# Reshaping a nanobody's interface with YoeB

The nanobody covered a patch of beta sheet on the bacterial endoribonuclease YoeB, along with nearby loops and part of a helix. This surface mixed hydrophobic side chains with acidic ones.

Target sequence: MRLVWDPSAWEDYTHWQTIDRRVLKRVNTLIDSCLREPFAGIGKPEQLKYGAQGAWSRRITDEHRLVYLVDGDDLVILQARYHY

Starting nanobody: EVQLVESGGGVVQPGGSLRLSCAASGFTLGAYLMYWYRQAAGIERELIARISPTGNTKYVDSVKGRFTISRDNSENTMYLQMNSLRAEDTGLYYCAKLHWDRSRGELALIWGQGTLVTVSS

The two are predicted to dock like this:
């Protein structure tokens, strides 16, 4: 499965690179889990009810979510900072 | 301002070809999931093709082998090459961009205005 970044999600990721390495490590762990099993595993994966395209969410922290979707063999990261 | 402008529609005979263009402004087209939809009169818009940021393409069965989605990142433009056109391909053709609305927690599509394709003898 290939990892693909929405540009705004890449900005979220680079924010963590400079601000908080513990959060960055958590984000990396969640992404690695998604690449193996996109719909199950750590971070309480859940499908977003308001998304028509089947976006999924995992908990980074109480305040932050990893939002992603699966498009064929691509894992597309849509958000890696803030709650939606 | 994100904008999508379709062009290249027209009247063509069955078996003919057309190439549609989708010119994008306000964003880098190749960084997003992009789609072609079509709408026949009195019917809901239907997805016909998509292209991913990595260049992967997918098609609905009714257009496989006849339609080709592509893009030119230097022109910030997506294309739909339509060959072996049939009467049932008549309709209004839209390009669309996948958009993640953070404030609403929703996926949405941003649409162009469409370009008309008429296949008639």
């Amino acid at each position: 499965m290939r990892l693909v970044w929405d540009p705004s999600a890449w900005e979220d990721y680079t924010h963590w690179q400079t601000i908080d390495r513990r959060v960055l490590k958590r984000v990396n762990t969640l992404i690695d889990s998604c690449l193996r099993e996109p719909f199950a595993g750590i971070g309480k994966p859940e499908q977003l009810k308001y998304g028509a395209q089947g976006a999924w969410s995992r908990r980074i922290t109480d305040e932050h979510r990893l939002v992603y979707l699966v498009d064929g063999d691509d894992l597309v990261i849509l958000q890696a900072r803030y709650h939606y | 301002e994100v904008q999508l402008v379709e062009s290249g529609g027209g009247v063509v005979q069955p078996g003919g070809s057309l190439r549609l263009s989708c010119a994008a402004s306000g964003f880098t087209l190749g960084a997003y999931l992009m789609y072609w939809y079509r709408q026949a009169a009195g019917i809901e818009r239907e997805l016909i093709a998509r292209i991913s940021p990595t260049g992967n393409t997918k098609y609905v069965d009714s257009v496989k082998g006849r339609f080709t989605i592509s893009r030119d990142n230097s022109e910030n433009t997506m294309y739909l090459q339509m060959n072996s056109l049939r009467a049932e391909d008549t309709g209004l053709y839209y390009c669309a961009k996948l958009h993640w609305d953070r404030s609403r927690g929703e996926l949405a599509l941003i649409w162009g205005q469409g370009t008309l394709v008429t296949v008639s003898s």

All structures and outcomes here were computed, not measured in a laboratory. Each step applied one or more swaps to the working design, the best nanobody so far. Numbering runs sequentially along each chain, following no antibody scheme.

## Step 1: Arg102Lys

In CDR3, Arg102 formed a salt bridge with the target's Asp12, hydrogen-bonded to its Ser8 backbone and leaned on its Gln79. Under Arg102Lys, predicted affinity held about steady. Lysine kept only the Gln79 contact, but the binder's Trp100 also settled against that residue, perhaps compensating. Arginine stayed.

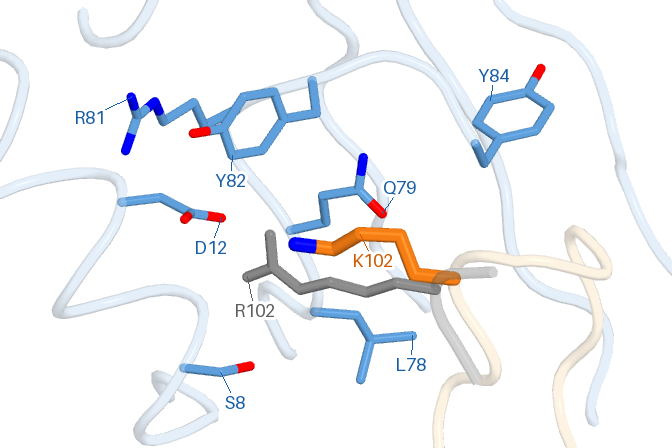
Arg102Lys, with the old side chain gray, the new one orange and target residues including Ser8, Asp12 and Gln79 blue. In every panel, a dashed line is a polar contact in that particular model; the text follows the consensus of the predictions, so the two can differ.

## Step 2: Thr54Val and Leu98Tyr

Thr54 in CDR2 hydrogen-bonded to target Asp74, while Leu98 in CDR3 grazed target Gln53 and Leu69. The variant carrying Thr54Val and Leu98Tyr gained predicted affinity and became the working design.

Tyr98 rested against both neighbors, and the binder's Tyr35 gained a hydrogen bond to target Asp71. Val54 made no lasting contact, and the binder's Ser52 also let go of target Asp74. Fuller packing by the ring may have outweighed the lost bonds, though neither swap was tested alone.

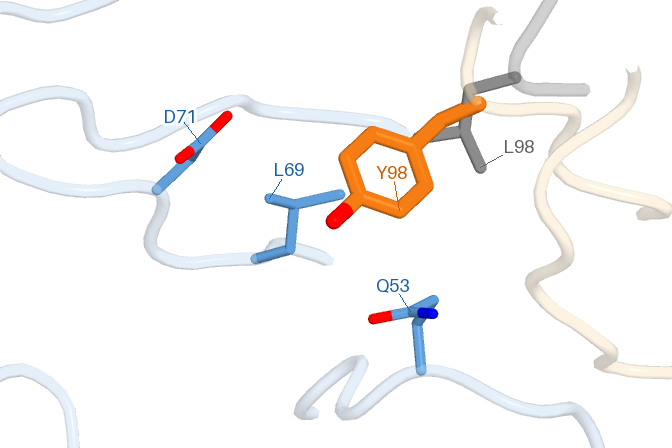
Leu98Tyr beside target Gln53, Leu69 and Asp71.

## Step 3: Tyr32Arg, Glu106Tyr and Leu107Asp

Tyr32 in CDR1 lay against target Pro7. In CDR3, Glu106 touched target Tyr50, and Leu107 nestled among target Gln53, Ala55, Leu69 and Leu78. The triple variant showed far poorer predicted binding and was dropped.

No reliable pose emerged. Placing aspartate's charge among hydrophobic groups was plausibly costly, but the other swaps may have contributed.

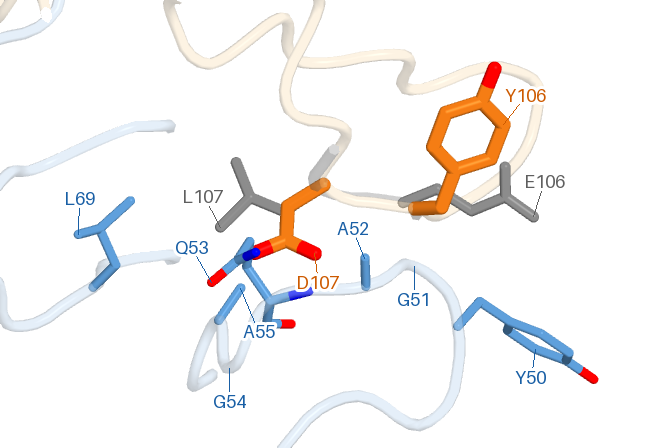
Leu107Asp and Glu106Tyr overlaid on the earlier pose, near target Tyr50, Ala55 and Leu69.

## Step 4: Leu33Asn, Tyr35His and Glu106Gln

In CDR1, Leu33 only brushed target Asp71, Asp74 and Val76, while Tyr35 hydrogen-bonded to that same Asp71. The binder's Glu106 rested on target Tyr50. Together, the swaps gave a better predicted binder, and all were carried forward.

Asn33 hydrogen-bonded to both aspartates, while His35 and Gln106 preserved their predecessors' contacts. An amide that donates hydrogen bonds probably suited this acidic patch better than a hydrocarbon did.

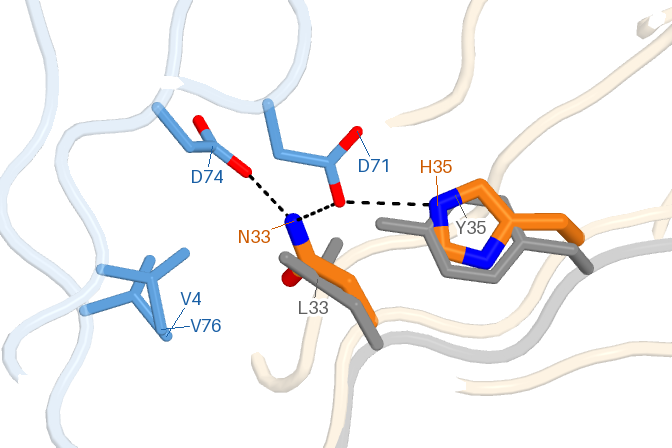
Leu33Asn and Tyr35His with target Val4, Asp71, Asp74 and Val76.

## Step 5: Tyr98Phe, Trp100Phe and Leu107Ala

The binder's Tyr98 and Leu107 both touched target Leu69. Its Trp100 sat among target Leu48, Val67, Leu78 and Tyr84 and hydrogen-bonded to target Gln79. These swaps were predicted to strongly disfavor complex formation and were discarded.

The variant could not be placed with confidence. Every side chain had shrunk, and position 100 had lost its hydrogen-bond donor, so the hydrophobic patch was probably left underfilled.

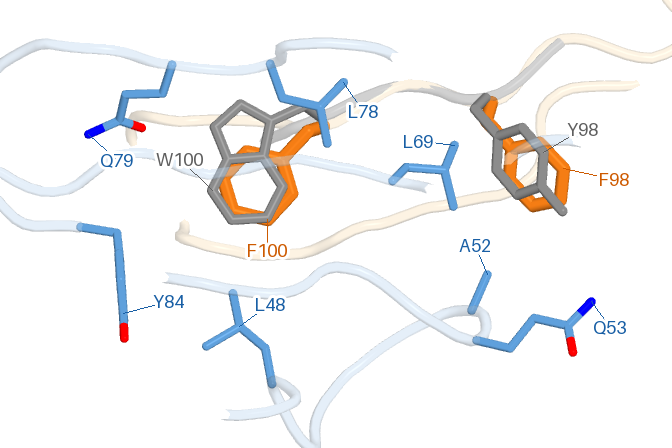
Trp100Phe and Tyr98Phe overlaid on the earlier pose, near target Leu48, Leu69, Leu78 and Gln79.

## Step 6: Arg102Leu and Leu109Trp

In CDR3, Arg102 paired with target Asp12 and bonded to the backbone of target Arg81, while Leu109 skimmed target Ala52. With Arg102Leu and Leu109Trp applied, modelled binding was greatly reduced, and neither was kept.

No dependable arrangement was found. Leucine could not reproduce arginine's polar contacts, and tryptophan may have crowded the loop, so either could have been responsible.

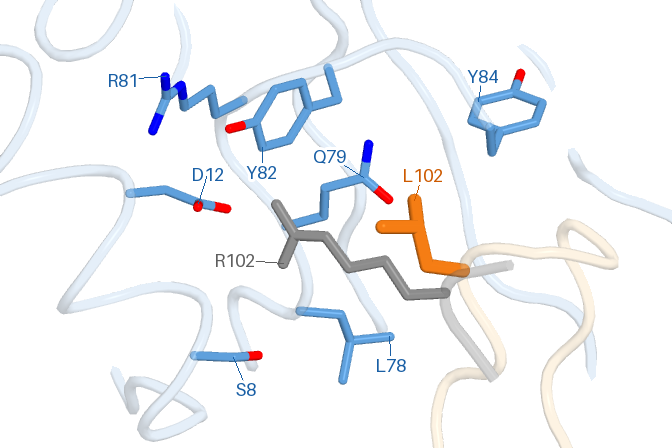
Arg102Leu near target Asp12, Gln79 and Arg81.

## Step 7: Val54Phe and Tyr98Arg

The binder's Val54 had no regular partner, and its Tyr98 lay on target Leu69. Under Val54Phe and Tyr98Arg, predicted affinity fell sharply, so the working design stood.

Phe54 reached target Val4, which the binder's Pro53 stopped touching. Arg98 exchanged packing for a salt bridge with target Asp71. The new contacts apparently could not replace the old ones.

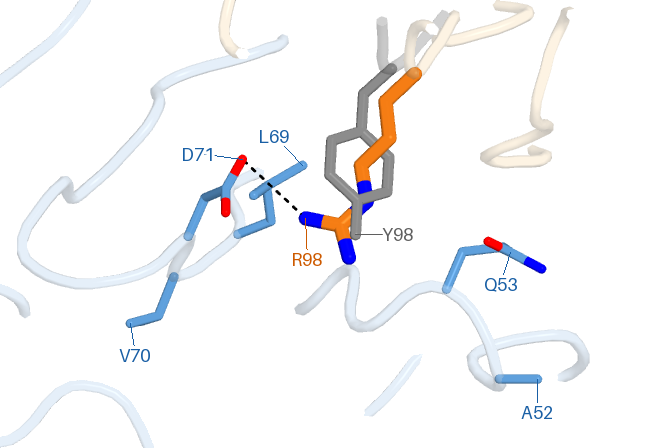
Tyr98Arg beside target Leu69 and Asp71.

## Step 8: Ser52Arg and Tyr98Ile

Ser52 in CDR2 lightly touched target Asp74, and Tyr98 still covered target Leu69. The variant with Ser52Arg and Tyr98Ile lost predicted affinity and was set aside.

Ile98 retained its predecessor's contact. Arg52 formed salt bridges with target Asp73 and Asp74 but approached the positive target Arg2, and the binder's Leu107 lost its backbone hydrogen bond to target Ala52. Repulsion and that lost bond may have outweighed the new pairings.

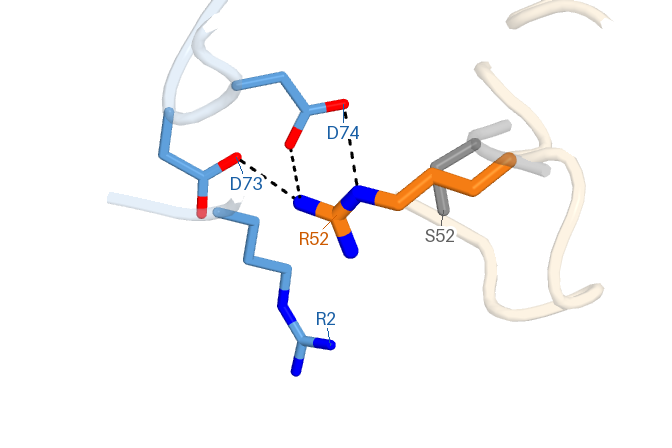
Ser52Arg among target Arg2, Asp73 and Asp74.

## Step 9: Tyr32Ile

The ring of the binder's Tyr32 rested on target Pro7. The Tyr32Ile variant showed much poorer computed binding and was rejected.

Isoleucine found no stable contact. Aromatic faces pack well against proline, and the shorter, branched side chain probably could not reach it.

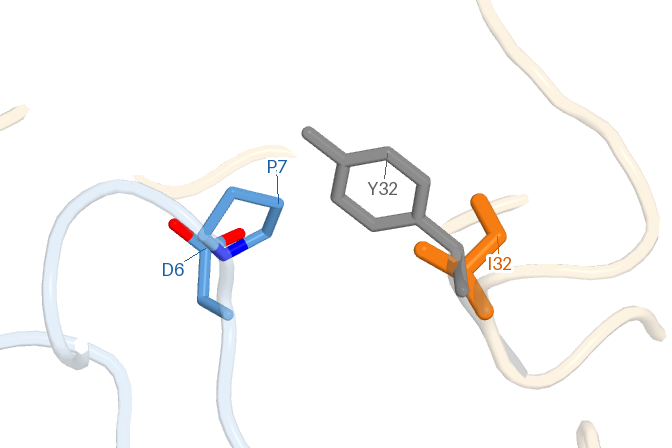
Tyr32Ile next to target Asp6 and Pro7.

## Step 10: Lys58Tyr

Lys58 in CDR2 formed a salt bridge with target Asp73. Lys58Tyr made a better predicted binder and joined the working design.

Tyrosine had no persistent target partner, so the contacts did not explain the gain.

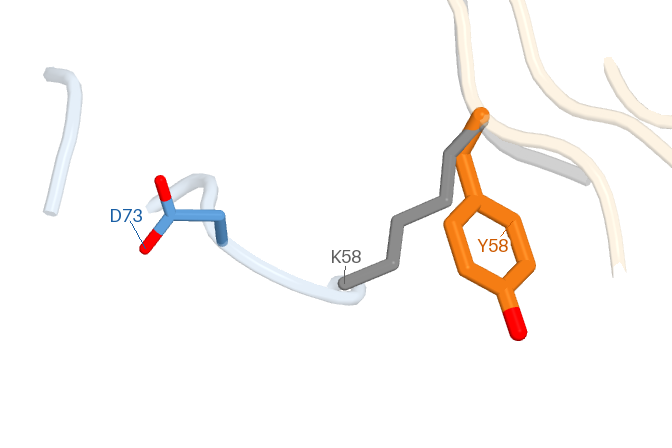
Lys58Tyr near target Asp73.

## Step 11: Tyr32Phe, Asn33Gly and Tyr98His

On the binder, Tyr32 touched target Pro7, Asn33 bonded to target Asp71 and Asp74, and Tyr98 lay across target Leu69 and Asp71. The combination was predicted to heavily disfavor complex formation and was not adopted.

Phe32 slipped off the proline, Gly33 lost the hydrogen bonds, and His98 kept only the leucine contact. Several losses probably added up.

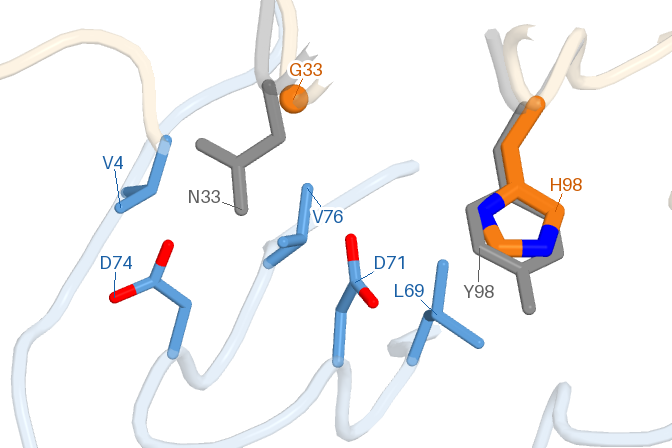
Asn33Gly and Tyr98His with target Leu69, Asp71 and Asp74.

## Step 12: Asn33Leu

The binder's Asn33 linked target Asp71 and Asp74. With Asn33Leu restoring the starting residue, expected binding was greatly reduced, and asparagine stayed.

Leucine touched target Asp71 without hydrogen bonding, and the binder's His35 lost its packing there. This isolated swap suggested that Asn33 had contributed to the gain in step 4.

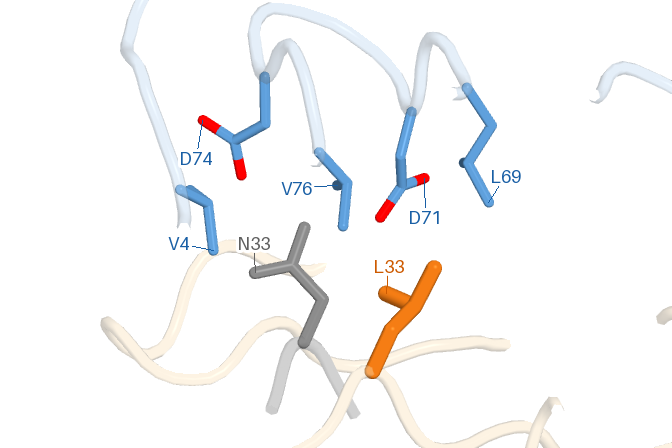
Asn33Leu beside target Asp71, Asp74 and Val76.

## Step 13: Tyr32Asp, Arg50Lys and Ser52Ile

In CDR2, Arg50 formed a salt bridge with target Asp71 and Ser52 grazed target Asp74, while Tyr32 in CDR1 covered target Pro7. Under these swaps, predicted affinity dropped steeply, and none was retained.

The nanobody adopted a different pose, with Lys50 meeting target Ser8 and Glu11, Ile52 touching target Tyr82, and Asp32 unpartnered. Changing separate anchors together may have unseated it.

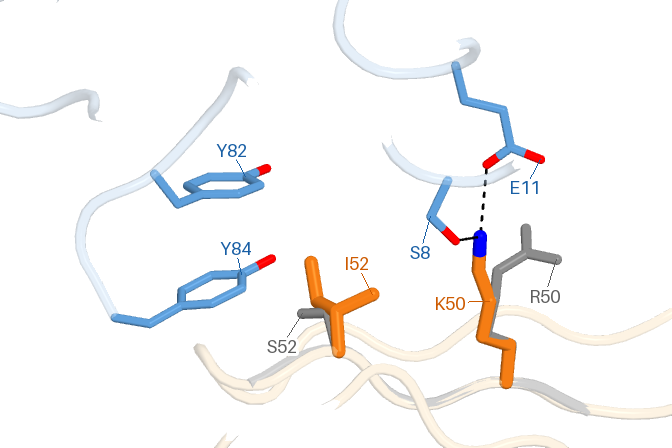
Arg50Lys and Ser52Ile near target Ser8, Glu11 and Tyr82, with the old binder overlaid on the new pose.

## Step 14: Ala31Ser and His35Tyr

In CDR1, Ala31 brushed target Trp5 and Pro7, and His35 hydrogen-bonded to target Asp71. The variant with Ala31Ser and His35Tyr suffered a large loss of predicted affinity and was dropped.

Ser31 settled against the proline and Tyr35 preserved histidine's interactions, so the contacts left this loss unexplained.

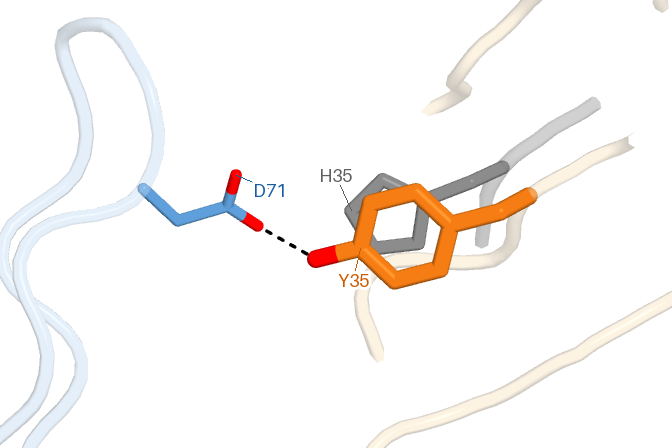
His35Tyr beside target Asp71.

## Step 15: Asn33Leu, His99Lys and Leu107Ser

The binder's Asn33 bonded to target Asp71 and Asp74. In CDR3, His99 lacked a steady partner, and Leu107 lay against target Ala52 and Ala55. The swaps were expected to strongly disfavor complex formation, leaving the working design unchanged.

No trustworthy pose resulted. Asn33Leu had been damaging alone, so the effects of the other swaps remained uncertain.

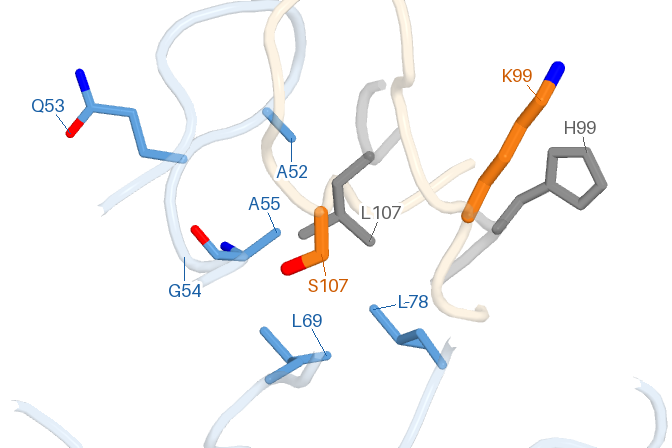
Leu107Ser and His99Lys overlaid on the earlier pose, near target Ala52, Ala55 and Leu69.

## Step 16: Tyr32Lys and Arg102Asn

The binder's Tyr32 sat on target Pro7, and its Arg102 engaged target Ser8, Asp12, Gln79 and Arg81. With Tyr32Lys and Arg102Asn applied, predicted binding was severely reduced, and both were discarded.

The complex could not be modelled confidently, plausibly because both the ring and the long, charged arm had left their sites.

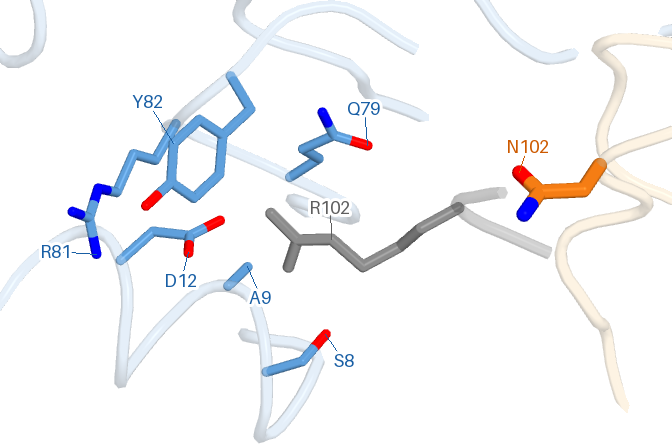
Arg102Asn overlaid on the earlier pose, near target Ser8, Asp12, Gln79 and Arg81.

## What YoeB wants from a binder

The best design came from step 10 and carried Leu33Asn, Tyr35His, Thr54Val, Lys58Tyr, Leu98Tyr and Glu106Gln. It was predicted to bind far better than the start, with a confidently modelled interface.

Final nanobody: EVQLVESGGGVVQPGGSLRLSCAASGFTLGAYNMHWYRQAAGIERELIARISPVGNTYYVDSVKGRFTISRDNSENTMYLQMNSLRAEDTGLYYCAKYHWDRSRGQLALIWGQGTLVTVSS

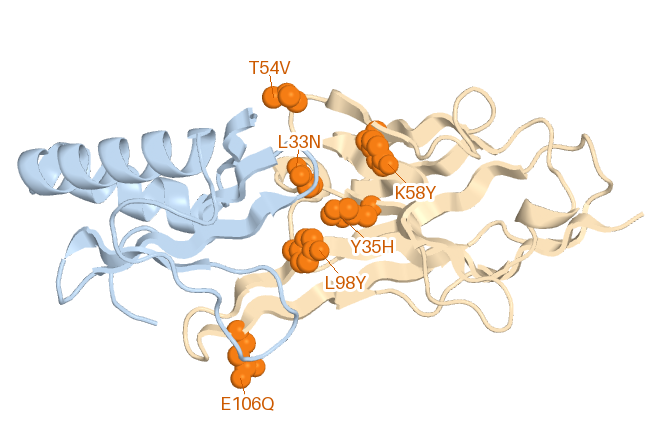
The final complex, with the target pale blue, the binder pale orange and side chains that differ from the start as orange spheres.

The predictions favored bulky CDR3 side chains over the target's hydrophobic surface: Tyr98, Trp100 and Leu107, although none was swapped alone. At target Asp71 and Asp74, they favored hydrogen-bond donors, most clearly the binder's Asn33, accompanied by His35 and Arg50. They also favored tyrosine at binder position 32 against target Pro7, a long, positive side chain at 102 and, for unclear reasons, tyrosine at 58.

They disfavored replacing the binder's Tyr32 or Asn33, as well as combinations that shrank or charged the packing residues of CDR3. Extra salt bridges did not guarantee better predicted binding.